Recognition of an L7Ae family protein by an antibody Fv

The starting design was an antibody Fv modelled against a ribosomal L7Ae/L30e/S12e/Gadd45 family protein from Candidatus Parvarchaeota, lying across the target's strands and neighbouring helices. All structures and changes in binding described here were computed, and none was checked by experiment. Residues are numbered sequentially along each chain.

Target sequence: MEEKAKERLTEKIKKNEVVIGLNETVKAAKAGKIDTVVYANNLTDEIIRKLSALPVDKVEYEKDSEALSILCGKSFKVAVVGFKK

Starting design: VH: EVQLQQSGPELVKPGASVKISCKASGYDFNYPETNWVKQSHGKNLEWIGLINTAFDAIRYNQKFKGKATLTVDKSSRTAYMELLSLTSEDSAVYYCARRRPWDLVVLVWGAGTTVTVSS VL: DIQMTQTTSSLSASLGDRVTISCRASQDLSRGLHWYQQKPDGTVNLLIFYTSNLASGVPSRFSGSGSGTDYSLTISNLEQEDIATYFCQQRYRSPYTFGGGTKLEIK

Predicted structure:
């Protein structure tokens, strides 16, 4: 069950179907290019405010930003990714 | 605006199964995540699990694996929970809870479905 | 499993009072702590999400704070409609466990 979320996210990353990071996701969402925003389970207040302003569906990832960054292959923490339309 | 309509109360015998429904109405917007919660004796809340259509994933509290089965019918915007092999310990009020658009956490709860298991 | 403890099961206060309801976790929640209000008729509403963020439509007299393992909900200027049971829930680690609830009564 939990592996399906990781598998789907990994697949979308491999296919270049995601936008990685808060700033890039917010920009793409405002341009109407994001289907769903996926967020880590340990958001800061700043990230909460920015995501709450976006008129797109949001889904919580089961793990924290450190786990999400590993999945995205990034050396910085990734709190947010966007699924491209 | 968004409302969750749960199926009516159930009076069932031990060993039977029951399937509770939770239909979203109002704003025409699909929620990708539905949570289920058990409330025993009007007090204790226990998270049963969630079903997430964005990931096609189901997450169960280990305590409820084998007891509860979660499904969703996207076309009717209805989530279901089936409870198997009922015992008196399953007598409770069961809530569904779904996210409003743009909100980061569960905001809308159904009114609850009372399940009474009696011999 | 993360244990959530609300040591006060019942609390009496007067209209206009400031009350604080505590919630303690068995491990660090990284601010993944939420507060719910259950009215006497069974209706459940989210009050506070991620420790201190006020849910839409919730009066500003409700506030939340905390970090690590210790969290609190504060209700200022208590009103009759605040008669309810208040639950904390952590959503940092599955299973997403609740505290035992704090029933608030007006004396």
């Amino acid at each position: 069950m939990e592996e399906k979320a990781k598998e789907r996210l990994t697949e979308k990353i491999k296919k270049n179907e995601v936008v990685i990071g808060l700033n890039e996701t917010v920009k793409a969402a405002k341009a109407g290019k994001i289907d769903t925003v996926v967020y880590a389970n340990n958001l800061t207040d700043e990230i909460i405010r920015k995501l709450s302003a976006l008129p797109v569906d949001k889904v919580e990832y089961e793990k924290d930003s450190e786990a999400l960054s590993i999945l995205c292959g990034k050396s910085f923490k990734v709190a947010v990714v966007g699924f491209k339309k | 605006e968004v409302q969750l309509q749960q199926s009516g109360p159930e009076l069932v015998k031990p060993g039977a199964s029951v399937k509770i429904s939770c239909k979203a109405s109002g704003y025409d917007f699909n929620y990708p995540e539905t949570n289920w919660v058990k409330q025993s004796h009007g007090k204790n809340l226990e998270w049963i699990g969630l079903i997430n259509t964005a990931f096609d994933a189901i997450r169960y509290n280990q305590k409820f694996k084998g007891k509860a089965t979660l499904t969703v019918d996207k076309s009717s915007r209805t989530a279901y929970m089936e409870l198997l092999s009922l015992t008196s310990e399953d007598s409770a009020v069961y809530y569904c809870a779904r996210r409003r658009p743009w909100d980061l956490v569960v905001l809308v709860w159904g009114a609850g479905t009372t399940v009474t298991v009696s011999s | 499993d993360i244990q959530m403890t609300q040591t006060t099961s019942s609390l009496s206060a007067s209209l206009g009072d400031r009350v604080t309801i505590s919630c303690r976790a068995s491990q660090d929640l990284s601010r993944g702590l939420h507060w719910y209000q259950q009215k006497p008729d069974g209706t459940v509403n989210l009050l506070i999400f991620y420790t201190s963020n006020l849910a839409s439509g919730v009066p500003s007299r409700f506030s939340g704070s905390g970090s690590g393992t210790d969290y609190s909900l504060t209700i200022s200027n208590l009103e009759q409609e605040d008669i309810a049971t208040y639950f904390c829930q952590q959503r940092y680690r599955s299973p997403y466990t609740f505290g035992g609830g704090t029933k608030l009564e007006i004396k």

Heavy Phe55 in CDR-H2 rested on a nonpolar patch formed by target Ala5, Val38, Val59 and Phe83, with heavy Ala54 beside it. In CDR-H3, heavy Leu104 lay among target Tyr39, Ile48, Leu51 and Lys58. Arginines from both chains paired with target Asp45, Glu60 and Glu62. Each variant was compared with the best design so far, called the parent, and its replacements were kept only if it outperformed that parent.

The first variant combined heavy A54S, heavy L104D and light S52R, and was predicted to weaken binding greatly. No reliable pose emerged. Asp104 would put a carboxylate into the largely nonpolar site that leucine had filled, a probable desolvation cost. Ala54 had contacted target Arg8 and Val59 and may also have mattered, whereas light Ser52 had only grazed target Asp45.

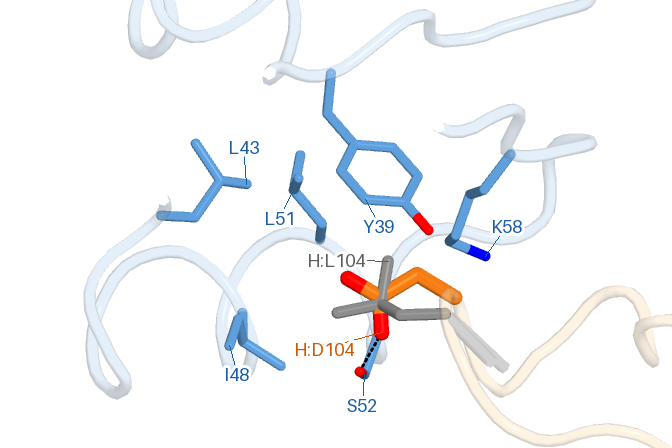
Heavy L104D near target Tyr39, Ile48, Leu51 and Lys58, with the old side chain gray, the new one orange and target residues blue. The close-ups each come from a single predicted structure, whose polar contacts are dashed; a bond that most other predictions lack is treated as absent in the text.

Heavy F29S, F55L and W102Y together came out ahead in the prediction. In CDR-H1, Ser29 made a hydrogen bond to target Asp57, plausibly a better partner for a carboxylate than the phenyl ring had been. Leu55 retained target Ala5, Val59 and Phe83 but lost Val38, while Tyr102 reproduced the tryptophan's contacts. Credit could not be divided among the replacements, and all three entered the new parent.

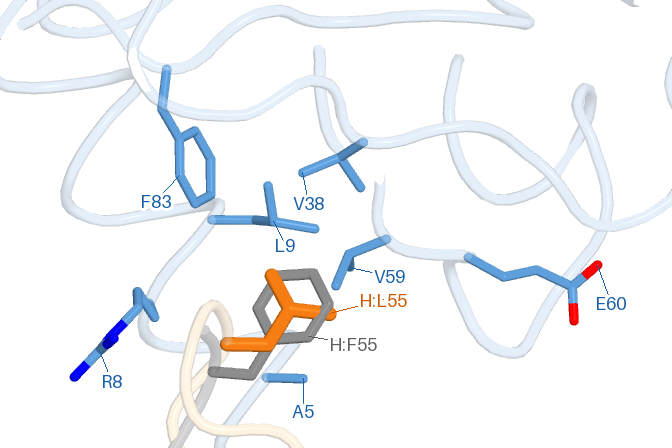
Heavy F55L beside target Ala5, Val38, Val59 and Phe83.

Heavy L55N with light S30G and Y50F was expected to reduce affinity. Asn55 kept only target Val59, suggesting that an amide covered the nonpolar patch poorly. Phe50 in CDR-L2 lay against target Leu43 and Ile48 but lacked the tyrosine's hydrogen bond to Glu60. Light position 30 remained peripheral.

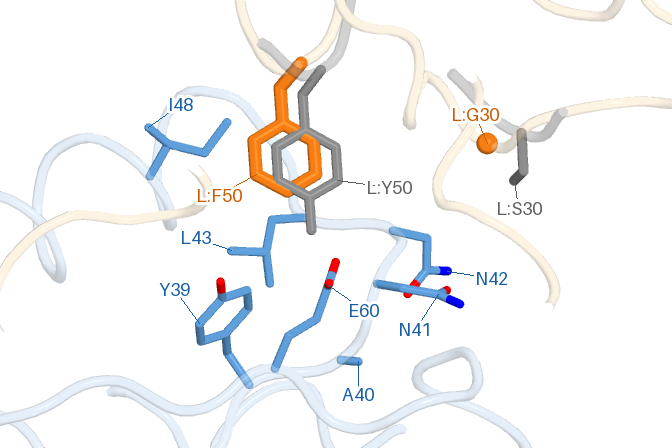
Light Y50F and S30G near target Asn41, Asn42, Leu43, Ile48 and Glu60.

A variant carrying light N53Q, R91Y and Y92G fell behind in the prediction. None of the new residues held a lasting contact. Gone were the hydrogen bond from Asn53 to target Asp45, the salt bridge from Arg91 to Glu60, and the contacts of Tyr92 with Asn41 and Asp64. Heavy Arg59 and light Arg31 switched to Glu60, apparently without making up the loss.

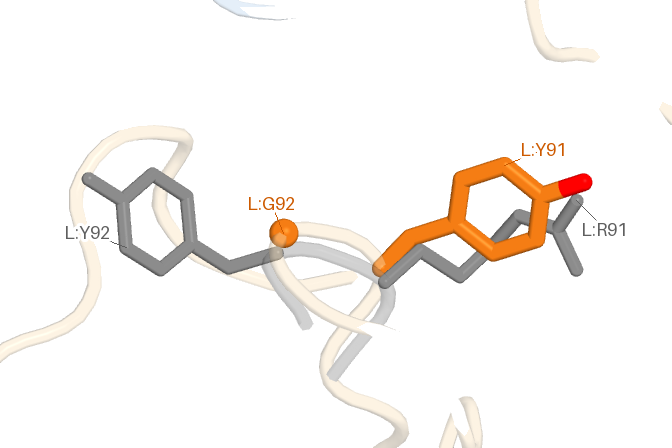
Light Y92G and R91Y, with the old binder laid onto the new pose and no target residue near enough to draw.

Light R31K, Y50Q and Y92E were predicted to weaken binding. Lys31 in CDR-L1 met target Asn41 instead of pairing with Asp45, and Gln50 retained only Ile48. Glu92 disengaged, perhaps repelled by target Asp64, which the tyrosine had touched. Light Arg91 also lost its salt bridge to Glu60.

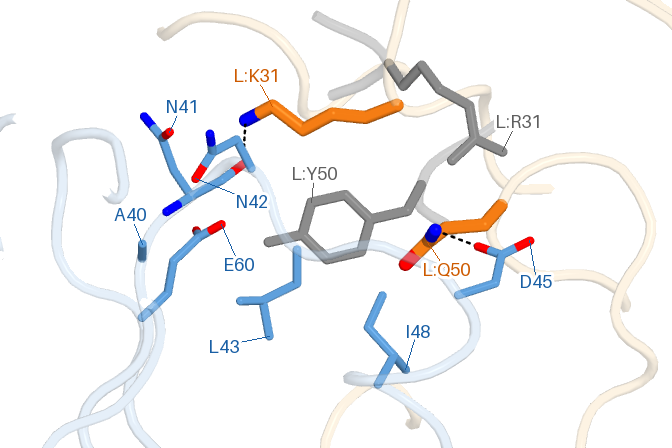
Light Y50Q and R31K near target Asn41, Asp45, Ile48 and Glu60.

Combining heavy S29Q with light S30F and Y96G was expected to reduce affinity sharply. The longer Gln29 did not reproduce the serine's hydrogen bond to target Asp57, and heavy Ala54 slipped off Val59. The two light positions had hardly reached the target, so the contacts did not explain the size of the decline.

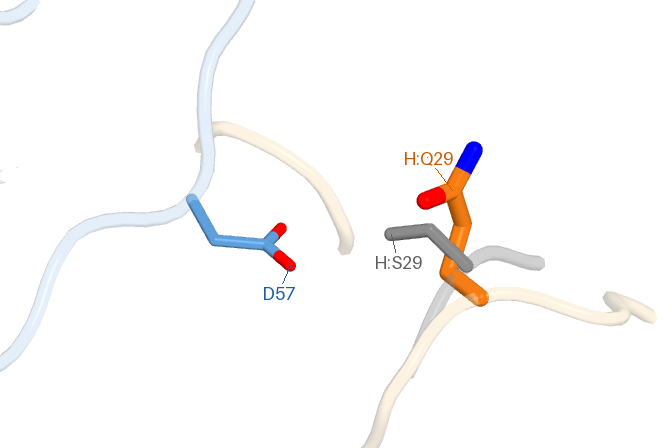
Heavy S29Q beside target Asp57.

Heavy I58V and V105A, joined by light Y92V, came out behind in the prediction. Val92 in CDR-L3 preserved the backbone hydrogen bond to target Asn41 but lost the ring's packing against Asn41 and Asp64, which suggested that the side chain contributed too. Val58 settled against target Met1, and Ala105 gave up a marginal contact with Tyr39.

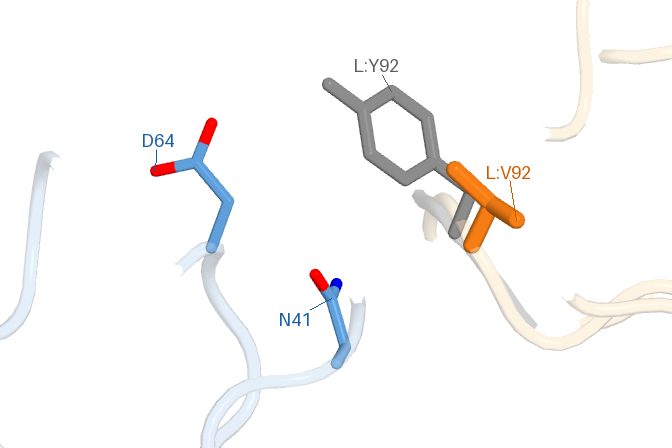
Light Y92V beside target Asn41 and Asp64.

With heavy A54E, light R31P and light Y92H, the prediction put the variant far behind. No dependable complex was obtained. Glu54 would bring bulk and charge where a methyl group had met target Val59. Pro31 could not pair with target Asp45 and may have distorted its loop, and the tyrosine against Asn41 was again removed.

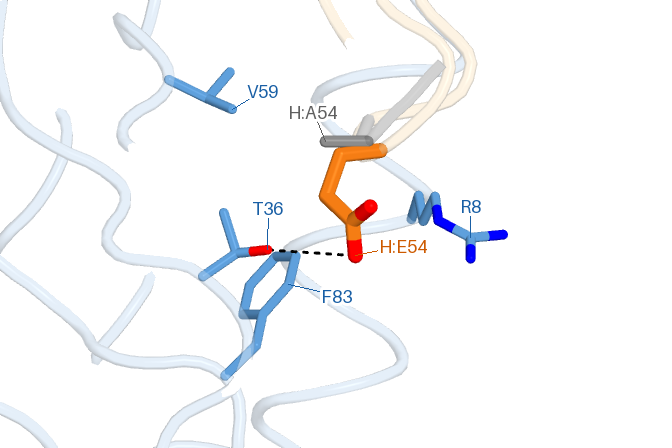
Heavy A54E near target Arg8, Val59 and Phe83.

Heavy D56N, R59Y and Y102Q left predicted affinity about unchanged. Asn56 lost the salt bridge to target Arg8, and Tyr59 exchanged a salt bridge with Glu62 for a hydrogen bond. Gln102 kept the packing on target Pro55 and Val56 and the backbone hydrogen bond to Lys58, so these contacts needed no aromatic ring. A new backbone bond between heavy Pro101 and Lys58 may have offset the losses. The parent was retained.

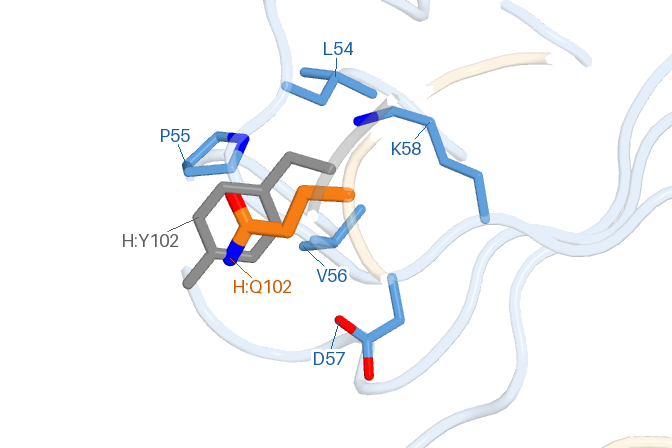
Heavy Y102Q beside target Pro55, Val56 and Lys58.

Heavy L55N, now paired with light F49Y and R91H, was predicted to weaken binding severely. The pose was unresolved. Besides putting an amide on the nonpolar patch, the variant added a hydroxyl to a framework ring resting on target Ile48 and removed an arginine paired with Glu60. Any of these could have contributed.

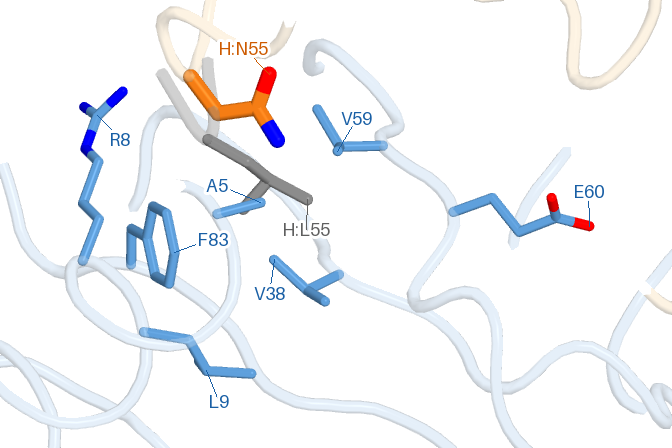
Heavy L55N near target Ala5, Val38, Val59 and Phe83.

Heavy Y102L with light R31Q and Y50V was expected to enhance affinity. Leu102 kept target Val56 and the backbone bond to Lys58, while Gln31 gave up the salt bridge to Asp45. Val50 lost Asn41 and Glu60 but lay against the aliphatic pair Leu43 and Ile48. Heavy Arg99 now formed a salt bridge with Glu60, although heavy Glu33 also approached that like charge, and heavy Pro101 met target Asp57. Since Phe50 had reached the same aliphatic pair without a predicted gain, the wider rearrangement may have been what counted. This variant became the parent.

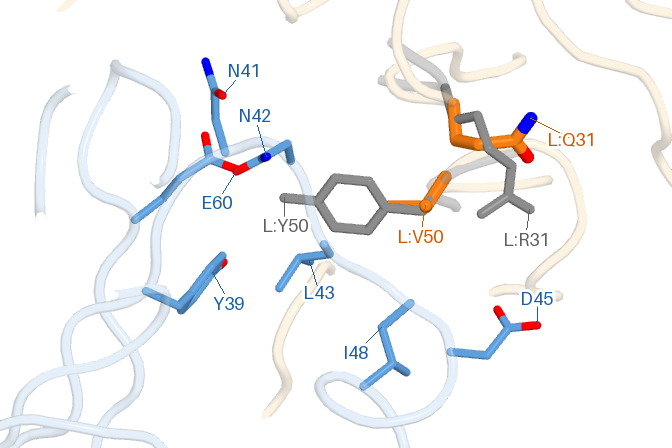
Light Y50V and R31Q near target Leu43, Asp45, Ile48 and Glu60.

Heavy E33A, A54V and R99I came out far behind the new parent in the prediction. No trustworthy pose was found. Removing Glu33 might have eased repulsion from target Glu60, but Ile99 removed the salt bridge to that same residue, and the branched Val54 may have crowded target Val59.

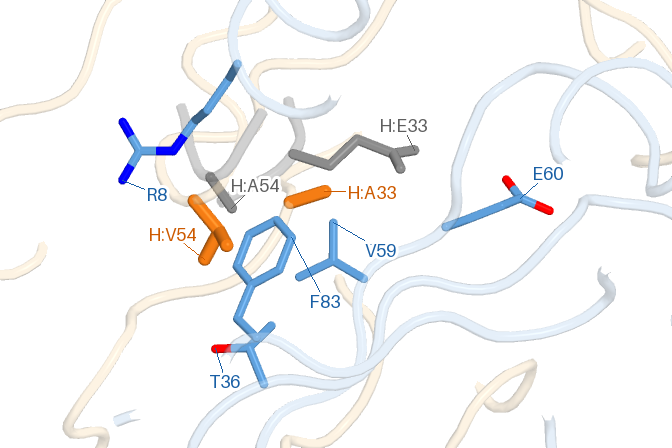
Heavy A54V and E33A near target Arg8, Val59 and Glu60.

Heavy A54V alongside light Q31R and S94Y was expected to reduce affinity markedly. The complex again could not be placed with confidence. Neither light residue had held a steady contact in the parent, so suspicion fell on the valine beside target Val59, although the larger light side chains could have introduced clashes of their own.

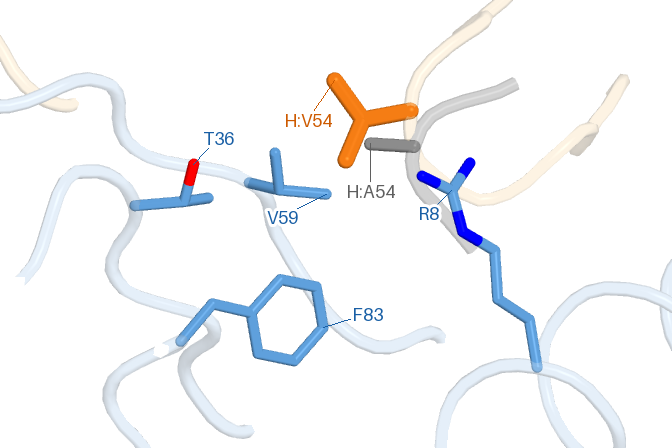
Heavy A54V near target Arg8, Val59 and Phe83.

Heavy A54V and A57Y with light G32K were predicted to weaken binding greatly. The model offered no settled pose. Ala57 had only brushed target Glu7, and Gly32 had no lasting partner. All three replacements added bulk, and the recurrence of Val54 strengthened the inference that its site had little spare room.

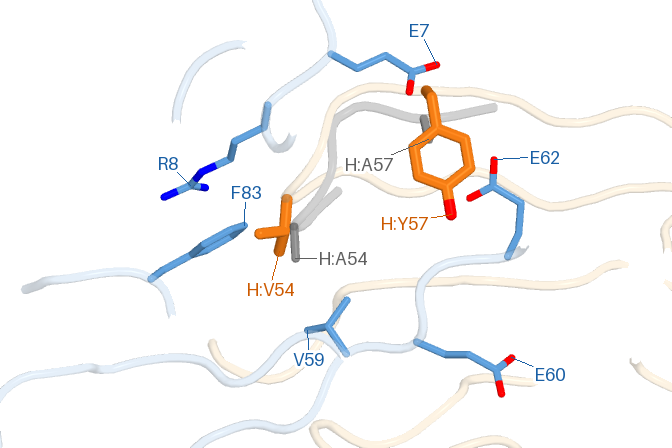
Heavy A54V and A57Y near target Glu7, Arg8 and Val59, with the variant laid onto the parent's pose.

The prediction placed heavy R99V with light N53F and R91H far behind. Its binding geometry was uncertain. In this parent, light Asn53 and Arg91 made only glancing contacts, leaving the loss of the salt bridge between heavy Arg99 and target Glu60 as a likely cause. Phe53 would also set a nonpolar ring near target Asp45.

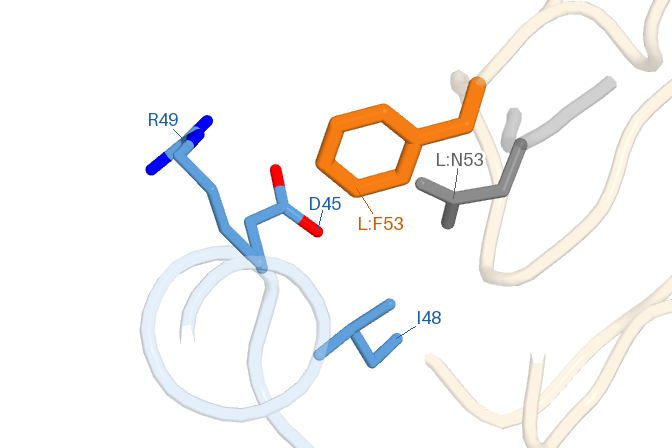
Light N53F near target Asp45, Ile48 and Arg49.

Heavy L55Y, R99K and L104S were expected to reduce affinity steeply. No credible pose resulted. Leu55 had by now regained target Val38 and formed a backbone hydrogen bond with Arg8, and a larger, hydroxyl-bearing ring may have fitted poorly there. Ser104 would leave the site by target Ile48 and Leu51 underfilled. Lys99 preserved the charge, but its adequacy could not be judged in this company.

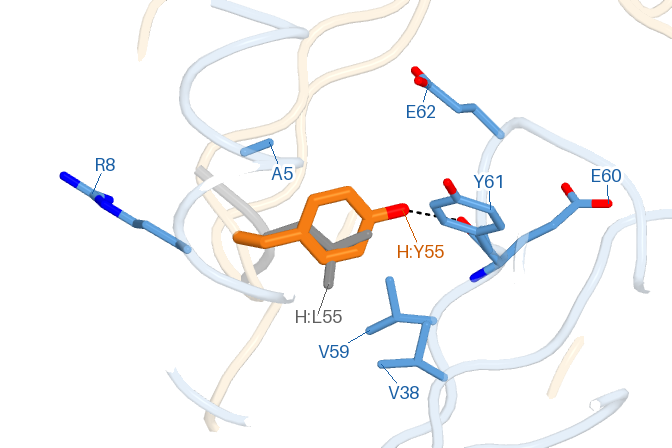
Heavy L55Y near target Arg8, Val38 and Val59.

Heavy E33S and T53V with light Y96L were predicted to weaken binding substantially. No pose was well supported, and the parent's contacts did not explain why. Ser33 removed an apparent repulsion from target Glu60, while Thr53 and Tyr96 had only skimmed Arg8 and Glu62. These residues may instead have supported the antibody's own loops.

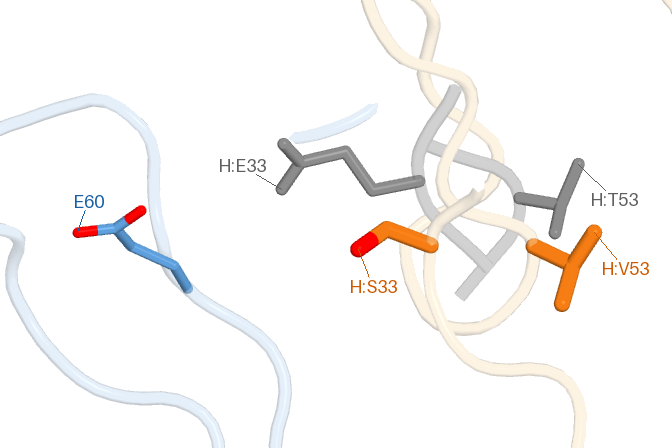
Heavy E33S and T53V with target Glu60.

Heavy A54G and L55S with light R91Y came out far behind in the prediction. The pose was again indeterminate. The heavy replacements stripped away carbon that had covered target Val38, Val59 and Phe83, and glycine may have loosened CDR-H2. Tyr91 also removed a positive charge near target Glu60.

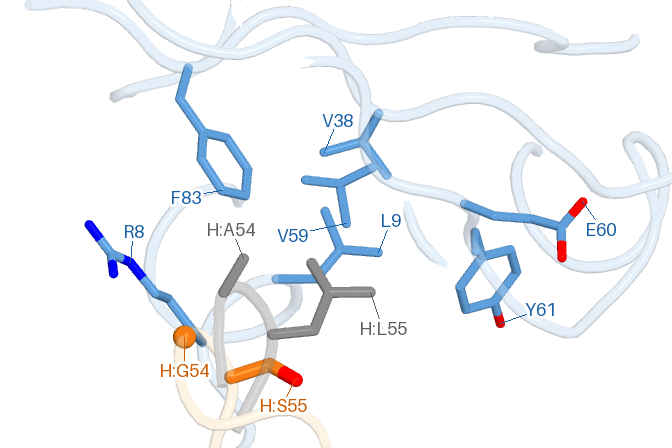
Heavy L55S and A54G near target Val38, Val59 and Phe83, with the variant laid onto the parent's pose.

The best design overall was the parent carrying heavy F29S, F55L and W102L (by way of tyrosine) with light R31Q and Y50V. It came out far ahead of the start in the prediction, although its modelled interface was only moderately certain.

Final design: VH: EVQLQQSGPELVKPGASVKISCKASGYDSNYPETNWVKQSHGKNLEWIGLINTALDAIRYNQKFKGKATLTVDKSSRTAYMELLSLTSEDSAVYYCARRRPLDLVVLVWGAGTTVTVSS VL: DIQMTQTTSSLSASLGDRVTISCRASQDLSQGLHWYQQKPDGTVNLLIFVTSNLASGVPSRFSGSGSGTDYSLTISNLEQEDIATYFCQQRYRSPYTFGGGTKLEIK

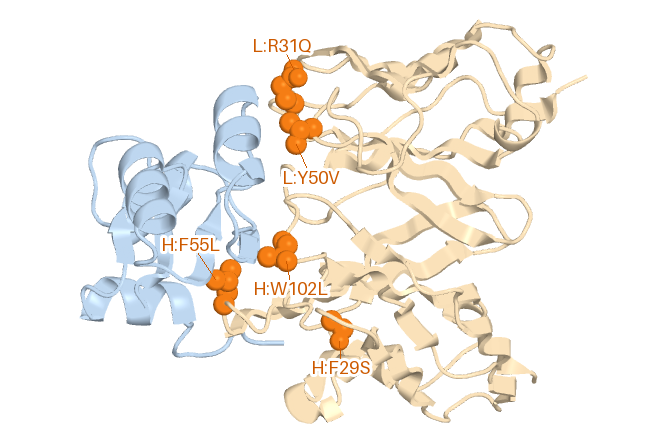
The whole final complex, with the target pale blue, the binder pale orange and side chains that differ from the start shown as orange spheres.

Because replacements always came in groups, the preferences of this target remain inferences. The predictions favored nonpolar cover for two surfaces. Heavy Ala54 and Leu55 served the patch around target Val38, Val59 and Phe83, while heavy Leu104 with light Phe49 and Val50 covered the region around target Tyr39, Leu43, Ile48 and Leu51. Between these surfaces, heavy Pro101 and Leu102 made backbone hydrogen bonds to target Lys58, a role that several different side chains at position 102 supported.

For the acidic residues, the predictions favored positive or hydrogen-bonding partners: heavy Arg99 at target Glu60, heavy Arg59 at Glu7 and Glu62, and light Tyr92 and Arg93 at Asp64, with Tyr92 also holding Asn41. A salt bridge to target Asp45 was dispensable. The predictions argued against any departure tried from alanine at heavy 54, polar side chains at heavy 55 or 104, and the loss of heavy Arg99 or light Tyr92. They also advised caution with heavy Glu33, since neither variant that removed its seemingly unfavorable charge was predicted to bind better.